Q: A cysteine sits in a loop at the binding site of this target, a bacterial NADH pyrophosphatase. The binder is a nanobody.

Target sequence: MEKFKIIPAVYLTVIKDNKILLSLRSNTGYCDGMYSFIAGHVESNESVTCAMSREAKEEAAIQIDPKNLKVLLTMHRKTPNSDWVDFFLKADSIKGVFKNMEPKKCKELKFFDLNNLPQNIVPNVLRAIECIQKEISFVEFGW

Starting nanobody: EVQLVESGGGLVQAGGSLRLSCVASGINLEDNFMAWYRQPPGNERDWVATIFGTVITYADSVKGRFTVSRDNAKNTLYLQMNSLEPEDTATYYCWDDDLYIWGQGTLVTVSS

Predicted structure:
Amino acid sequence: MEKFKIIPAVYLTVIKDNKILLSLRSNTGYCDGMYSFIAGHVESNESVTCAMSREAKEEAAIQIDPKNLKVLLTMHRKTPNSDWVDFFLKADSIKGVFKNMEPKKCKELKFFDLNNLPQNIVPNVLRAIECIQKEISFVEFGW
Amino acid sequence: EVQLVESGGGLVQAGGSLRLSCVASGINLEDNFMAWYRQPPGNERDWVATIFGTVITYADSVKGRFTVSRDNAKNTLYLQMNSLEPEDTATYYCWDDDLYIWGQGTLVTVSS
Repeated sequence: MEKFKIIPAVYLTVIKDNKILLSLRSNTGYCDGMYSFIAGHVESNESVTCAMSREAKEEAAIQIDPKNLKVLLTMHRKTPNSDWVDFFLKADSIKGVFKNMEPKKCKELKFFDLNNLPQNIVPNVLRAIECIQKEISFVEFGW
Repeated sequence: EVQLVESGGGLVQAGGSLRLSCVASGINLEDNFMAWYRQPPGNERDWVATIFGTVITYADSVKGRFTVSRDNAKNTLYLQMNSLEPEDTATYYCWDDDLYIWGQGTLVTVSS
């Protein structure tokens, strides 16, 4: 007997000097050729903040103490084959310099001006940017 | 029932060209978020190209050689492949990222 399951994901929101960090997806199997955030799934026996810290290290070689992570937005997202809970987090303190550590899955890791975003942003990420700028902390997407 | 059907694959010599088609039925392709993927023999699927609205993005390995287009009157997505190399040998798949639907694939073999 199988209970309904929802997939938790974490997204790192990095805004500095009115610019936002975006990652150009390649060979991930989802929204490839589109800009997104540093992101990943929460794994078994892993908290949201620990997952975010792990993904930041794996994808960008930065260190974030999980205690310095705060959720900006929670998104309940529907896709054709799954329901998701996306946590968009910010870090109060980051150690290291952003470096693209997964060049097969990320073509580019780059800051963009919030007033001049690329047109090819993953739709849920674009919605998240809008919500975060308006200080909206919860949204439903794809329903 | 919604289906994507690829065609146009075959055997071609290096340097040659092929045009793949992905015909949709049960939906209109119009502004759908679509992509081409390929699976080389014994390997994982690799992303080839994406069309999102008016933006078309290509993997580095095919940029400048492959061109994506869409004909809404025929409900068809195309992949024009020029200057083919043996490394382009793969089964090519059409993907609808709005509906999460794969086509069945069409085999392209590029001989040296």

How do the two meet?

A: Everything said here about structure and binding comes from computation, not measurement. Residues are numbered sequentially along each chain, without an antibody scheme.

The target loop containing that cysteine, C31, lies against the nanobody's framework residues Y37 and W47, while T50 and T57 in CDR2 hydrogen-bond to the backbone of target D32 and G33. CDR1 and CDR2 cover target M34, framework D60 forms a salt bridge with target K107, and CDR3 reaches target T79, P80 and N81.

Q: What does F33I/L99Y do to the starting nanobody?

A: Computed binding goes up, and this becomes the parent sequence. In CDR1, F33 rested on target C31 and M34; isoleucine keeps M34 and reaches P123, which the binder's F52 releases. Position 99 in CDR3 only grazes target P80 either way. A compact aliphatic group may suit the methionine and proline, but neither mutation is isolated.

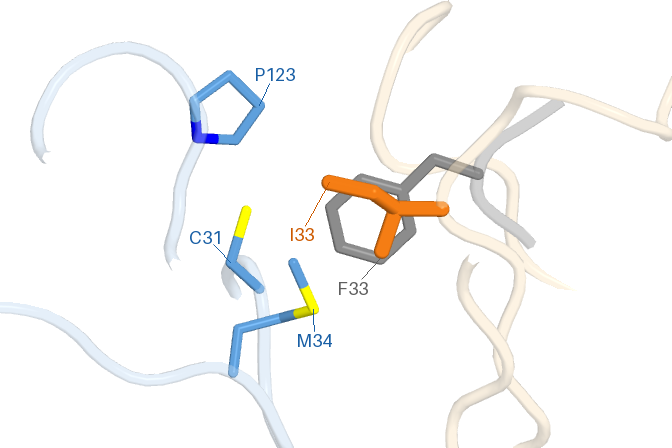
F33I near target C31, M34 and P123, with the old side chain gray, the new one orange and target residues blue. The close-ups each come from a single predicted structure, whose polar contacts are dashed; some don't hold up in repeat predictions, and the text doesn't count them.

Q: And Y100E, in CDR3?

A: It comes out ahead in the prediction and is carried forward. Tyrosine lay against target Y30, T79, P80 and N81. Glutamate gives up Y30 but hydrogen-bonds to T79 and N81, with backbone bonds to N81 as well. This polar edge seems to prefer hydrogen-bond partners to an aromatic ring.

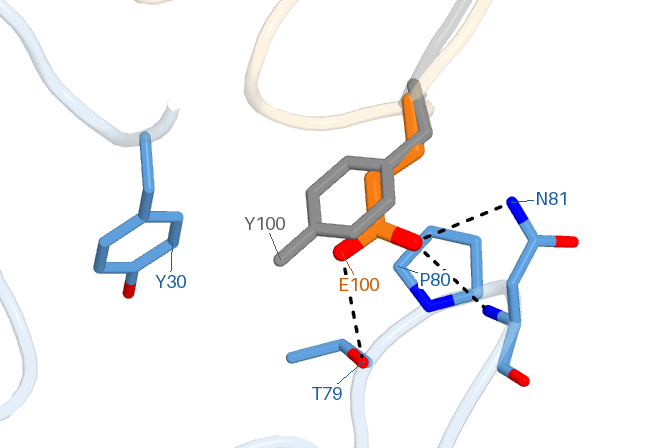
Y100E beside target Y30, T79, P80 and N81.

Q: What about D97S/D98W in the same loop?

A: Computed binding is about level, so the parent sequence stays. Serine loses the hydrogen bond from D97 to the target's C31 backbone. Tryptophan settles on target P80, which D98 only brushed, while the binder's E100 loses some contact with P80 and N81. Gains and losses may cancel.

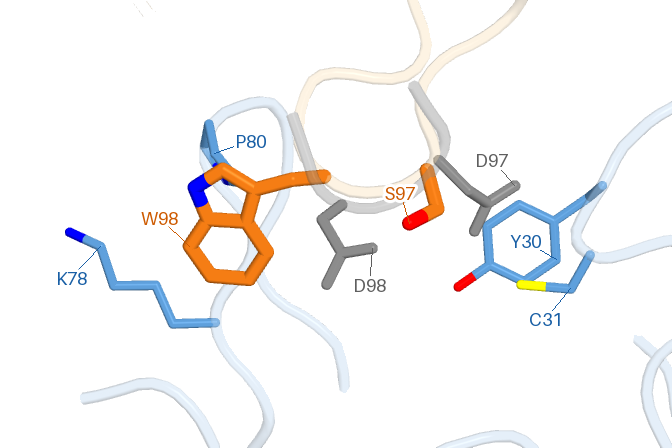
D97S/D98W with target Y30, C31, K78 and P80.

Q: How does F52L/T54S/D98K fare?

A: It falls far behind in the prediction and is dropped. In CDR2, leucine still meets target M34, but serine loses the hydrogen bond from T54 to target Q119. Lysine hardly reaches target P80, and neighboring D97 lets go of target C31. Losses in either loop could contribute.

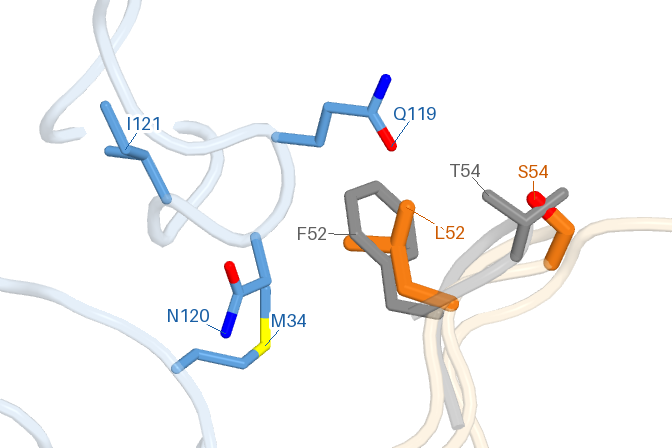
F52L/T54S near target M34, Q119, N120 and I121.

Q: What happens with T50W, in CDR2?

A: This is expected to reduce affinity sharply and is not kept. Threonine hydrogen-bonds to the backbone of target D32, whereas the tryptophan variant cannot be placed reliably on the target. The large ring probably lacks room, though there are no dependable new contacts to confirm that.

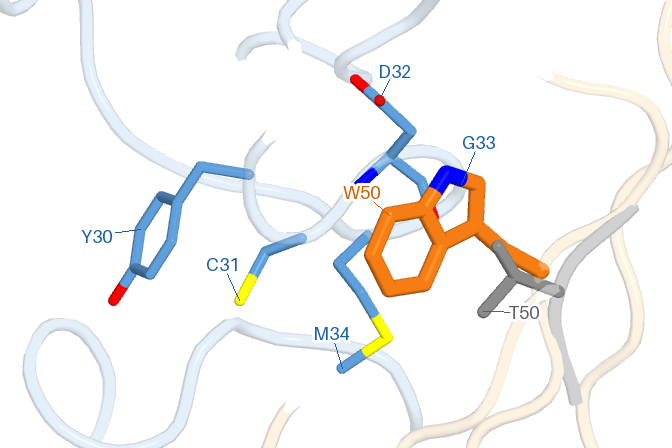
T50W laid onto the earlier design's pose, with target Y30 through M34.

Q: And T57V, further along CDR2?

A: The prediction hardly moves, and threonine stays. Valine has a similar shape without the hydroxyl, so it loses the hydrogen bond to the target's G33 backbone while still touching G33 and adding K107. That bond appears dispensable, or the new contact offsets it.

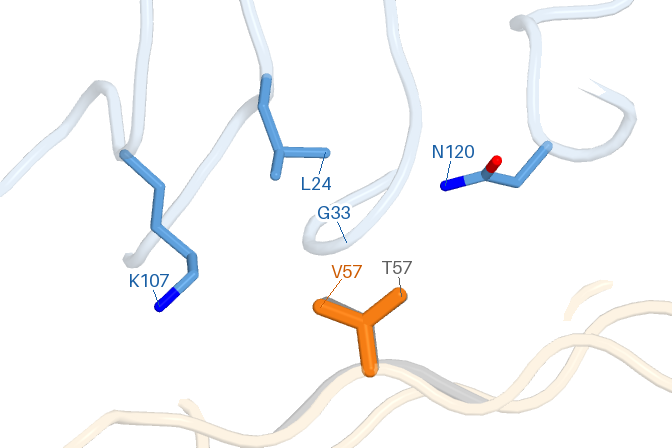
T57V among target L24, G33, K107 and N120.

Q: What comes of F52L/T54V/Y99N?

A: Computed binding goes down, so the parent sequence stands. Leucine retains target M34, but valine cannot reproduce the T54 hydrogen bond to target Q119. Asparagine remains peripheral, like Y99, and the binder's E100 loses its packing against target N81. The missing hydroxyl is one plausible cause among several.

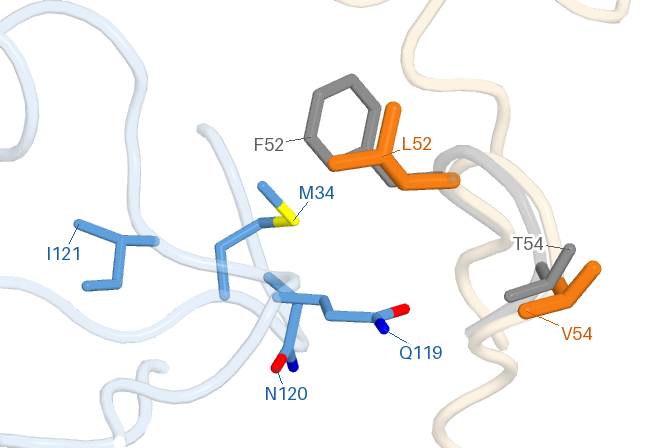
F52L/T54V beside target M34, Q119, N120 and I121.

Q: How about T54G/V55F, both in CDR2?

A: The pair comes out behind in the prediction and is set aside. Glycine removes the bond to target Q119. V55 fitted against both Q119 and N120, while phenylalanine touches only Q119. A larger side chain need not cover more of the target, although either mutation could explain the decline.

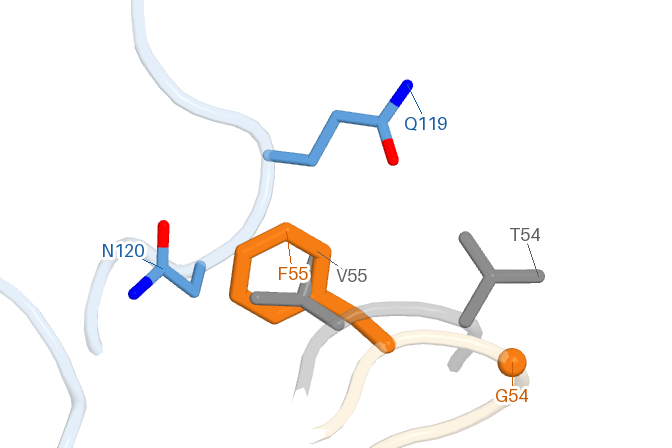
T54G/V55F with target Q119 and N120.

Q: What does F52Y do alone?

A: Predicted affinity is essentially unchanged, and phenylalanine is retained. Both rings lie against target M34, a common pairing of aromatic and sulfur-containing side chains. The added hydroxyl finds no hydrogen-bond partner on the target, which may be why it adds nothing.

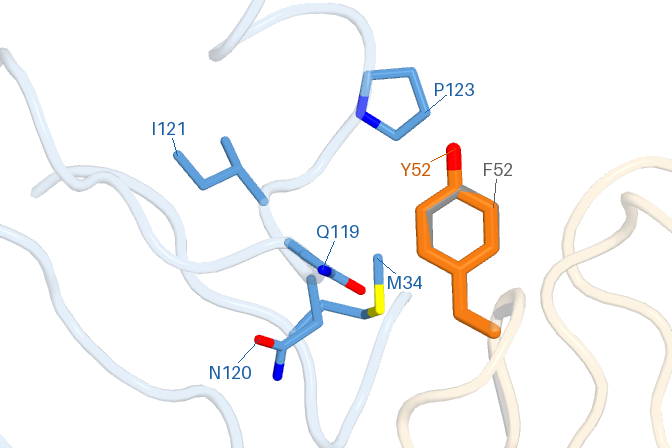
F52Y near target M34, Q119, N120 and P123.

Q: And V55Y alone?

A: Computed binding drops steeply, so valine stays. Tyrosine hydrogen-bonds to target N120 but abandons valine's contact with Q119, and the binder's W47 loses target K107. The ring may disturb the surrounding fit by more than a new hydrogen bond repays.

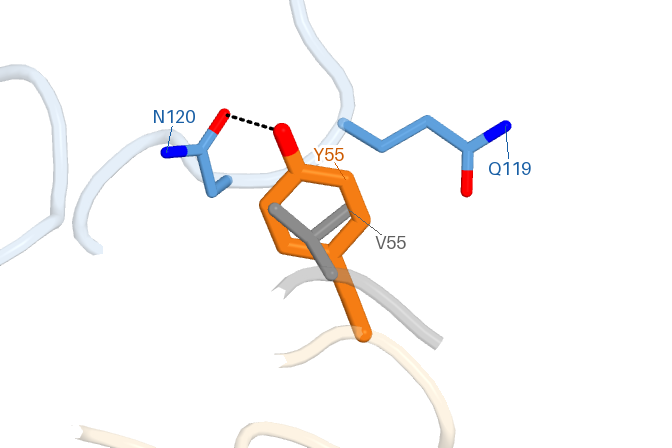
V55Y beside target Q119 and N120.

Q: Where does F52L/E100D land?

A: Far behind the parent sequence in the prediction, and it is discarded. Leucine now only skims target M34. Aspartate, a carbon shorter than glutamate, keeps target P80 and a hydrogen bond to N81, but loses T79 and the backbone bonds. The binder's D97 also leaves target C31. Reach may matter at position 100, but F52L could share the blame.

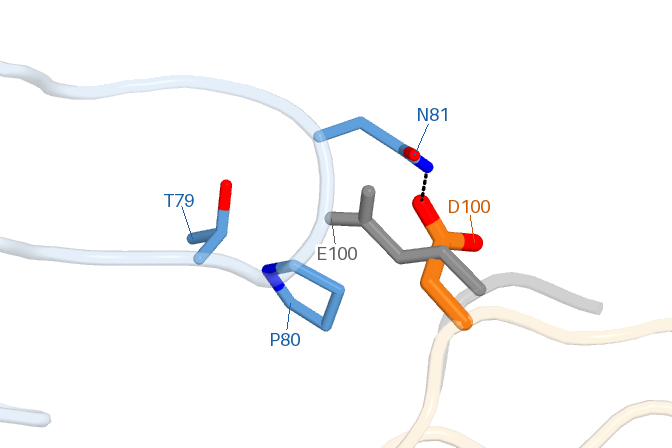
E100D with target T79, P80 and N81.

Q: What about D97N, in CDR3?

A: Computed binding holds steady, and the mutation is not adopted at this step. Asparagine preserves both the packing and the backbone hydrogen bond at target C31, and adds contact with Y30. The negative charge therefore seems unnecessary here.

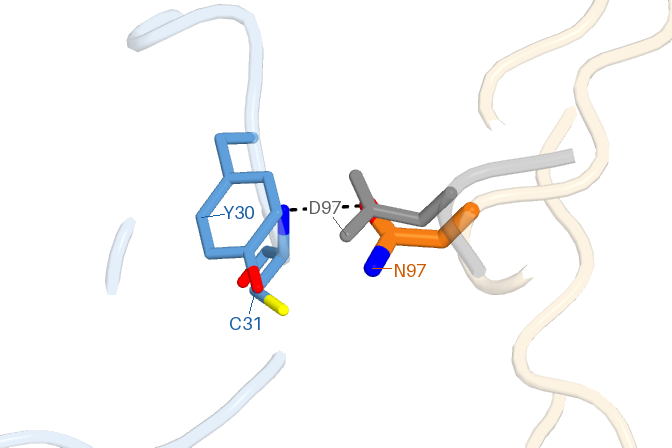
D97N beside target Y30 and C31.

Q: How does T50I compare?

A: It is expected to reduce affinity greatly, and T50 remains. Isoleucine has no hydroxyl to offer the target's D32 backbone, and no reliable bound arrangement emerges. Since this modest enlargement fares like tryptophan, the position probably needs small size, the hydroxyl or both.

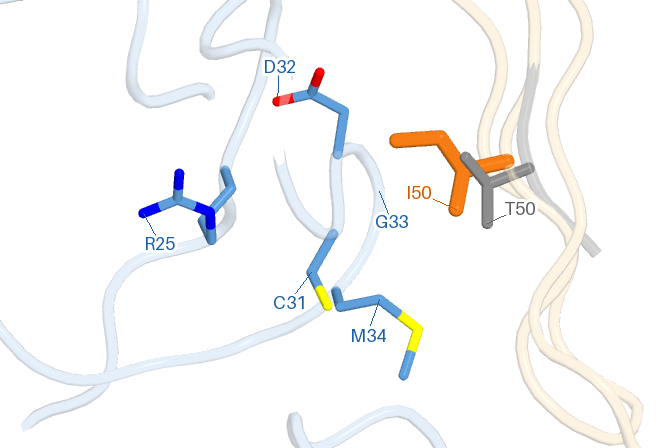
T50I laid onto the earlier design's pose, with target R25 and C31 through M34.

Q: And T50M/D97Y/D98F?

A: Computed binding goes far down, so none is kept. The nanobody sits differently: methionine trades the bond to target D32 for M34 and P123, tyrosine reaches target P123, N124 and F141, and phenylalanine moves to target F141 and G142. These contacts apparently cannot replace the original fit. That agrees with the other T50 replacements, without isolating methionine.

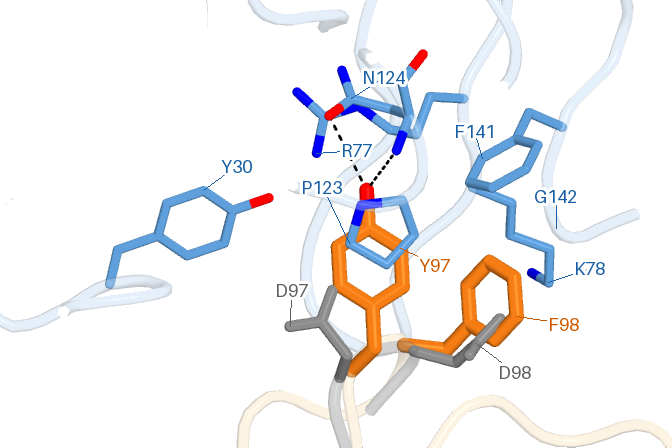
D97Y/D98F with the old binder laid onto the new pose, near target P123, N124, F141 and G142.

Q: What does Y99W/E100R do?

A: It comes out behind in the prediction and is dropped. Tryptophan gains packing on target P80 and bonds through its backbone to N81. Arginine, however, touches target Y30 in place of glutamate's hydrogen bonds to T79 and N81. That loss plausibly outweighs the gain next door.

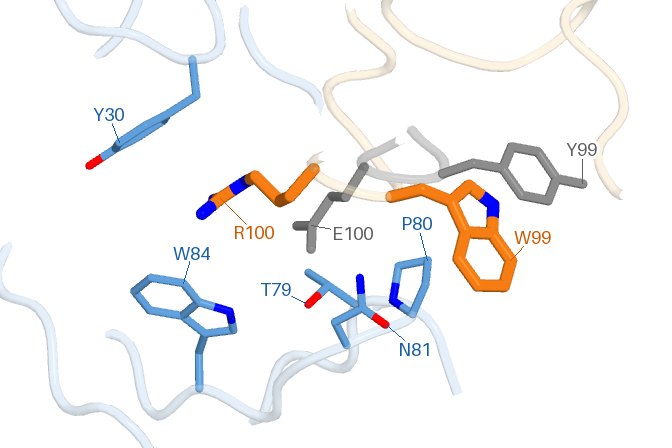
Y99W/E100R among target Y30, T79, P80, N81 and W84.

Q: What comes of G53R/D97N/D98W?

A: This is expected to enhance affinity and becomes the parent sequence. N97 keeps the bond to the target's C31 backbone and adds Y30. W98 lies on target T79 and P80, where aspartate made little contact. The binder's Y99 now engages target P80 and N81, while E100 loses contacts there.

D97N alone was neutral, as was D98W with S97, so tryptophan may help when the C31 bond survives. Position 53 in CDR2 has no stable target contact before or after, but an indirect contribution from arginine cannot be excluded.

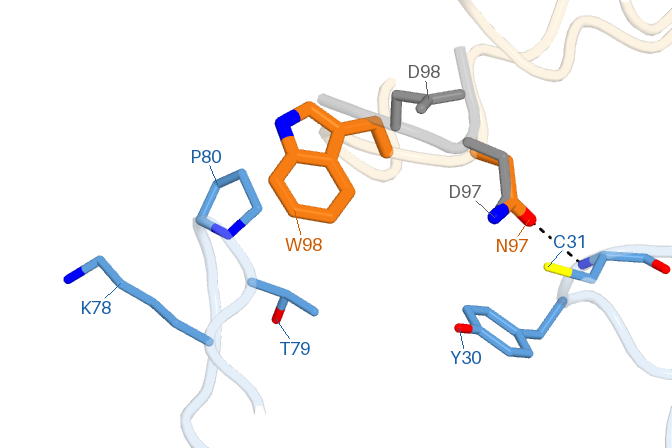
D97N/D98W with target Y30, C31, T79 and P80.

Q: How does I33L/Y99F fare?

A: Computed binding falls sharply, and the parent sequence is retained. Leucine keeps target M34 and adds C31. Phenylalanine still touches target P80, but the backbone bond from position 99 to N81 disappears, and the binder's W98 loses T79 and P80. These conservative mutations seem to unsettle CDR3, though which is responsible is unresolved.

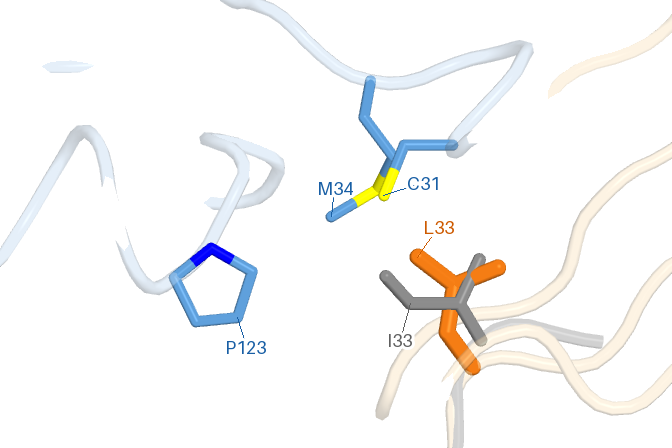
I33L near target C31, M34 and P123.

Q: Which design is best overall?

A: The one carrying F33I/G53R/D97N/D98W/L99Y/Y100E. It comes out far ahead of the start in the prediction, with a confidently modelled interface.

Its sequence is: EVQLVESGGGLVQAGGSLRLSCVASGINLEDNIMAWYRQPPGNERDWVATIFRTVITYADSVKGRFTVSRDNAKNTLYLQMNSLEPEDTATYYCWDNWYEIWGQGTLVTVSS

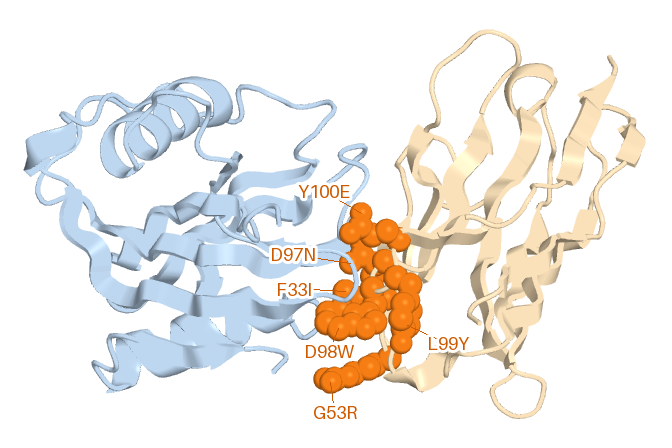
The whole final complex, with the target pale blue, the binder pale orange and side chains that differ from the start as orange spheres.

Q: So what does this target want from a binder?

A: The predictions favor a close fit along target C31 through M34. On the binder, that means threonine at 50 to bond to the D32 backbone, asparagine or aspartate at 97 for the C31 backbone, and isoleucine at 33 with an aromatic ring at 52 against M34. Framework Y37, W47 and D60 support the interface, though they were never varied, and position 57 accepts threonine or valine.

Near target Q119 and N120, the favored binder residues are the small, branched T54 and V55. Against target T79 through N81, they are W98 and Y99. Glutamate is favored over the starting tyrosine at 100, although its contacts recede in the best design.

The predictions argue most clearly against bulk at binder position 50 and aromatic rings at 55. Combinations that put leucine at 33 or 52, replace T54, or shorten E100 or reverse its charge also fall behind, with less certainty about which mutation is the cause.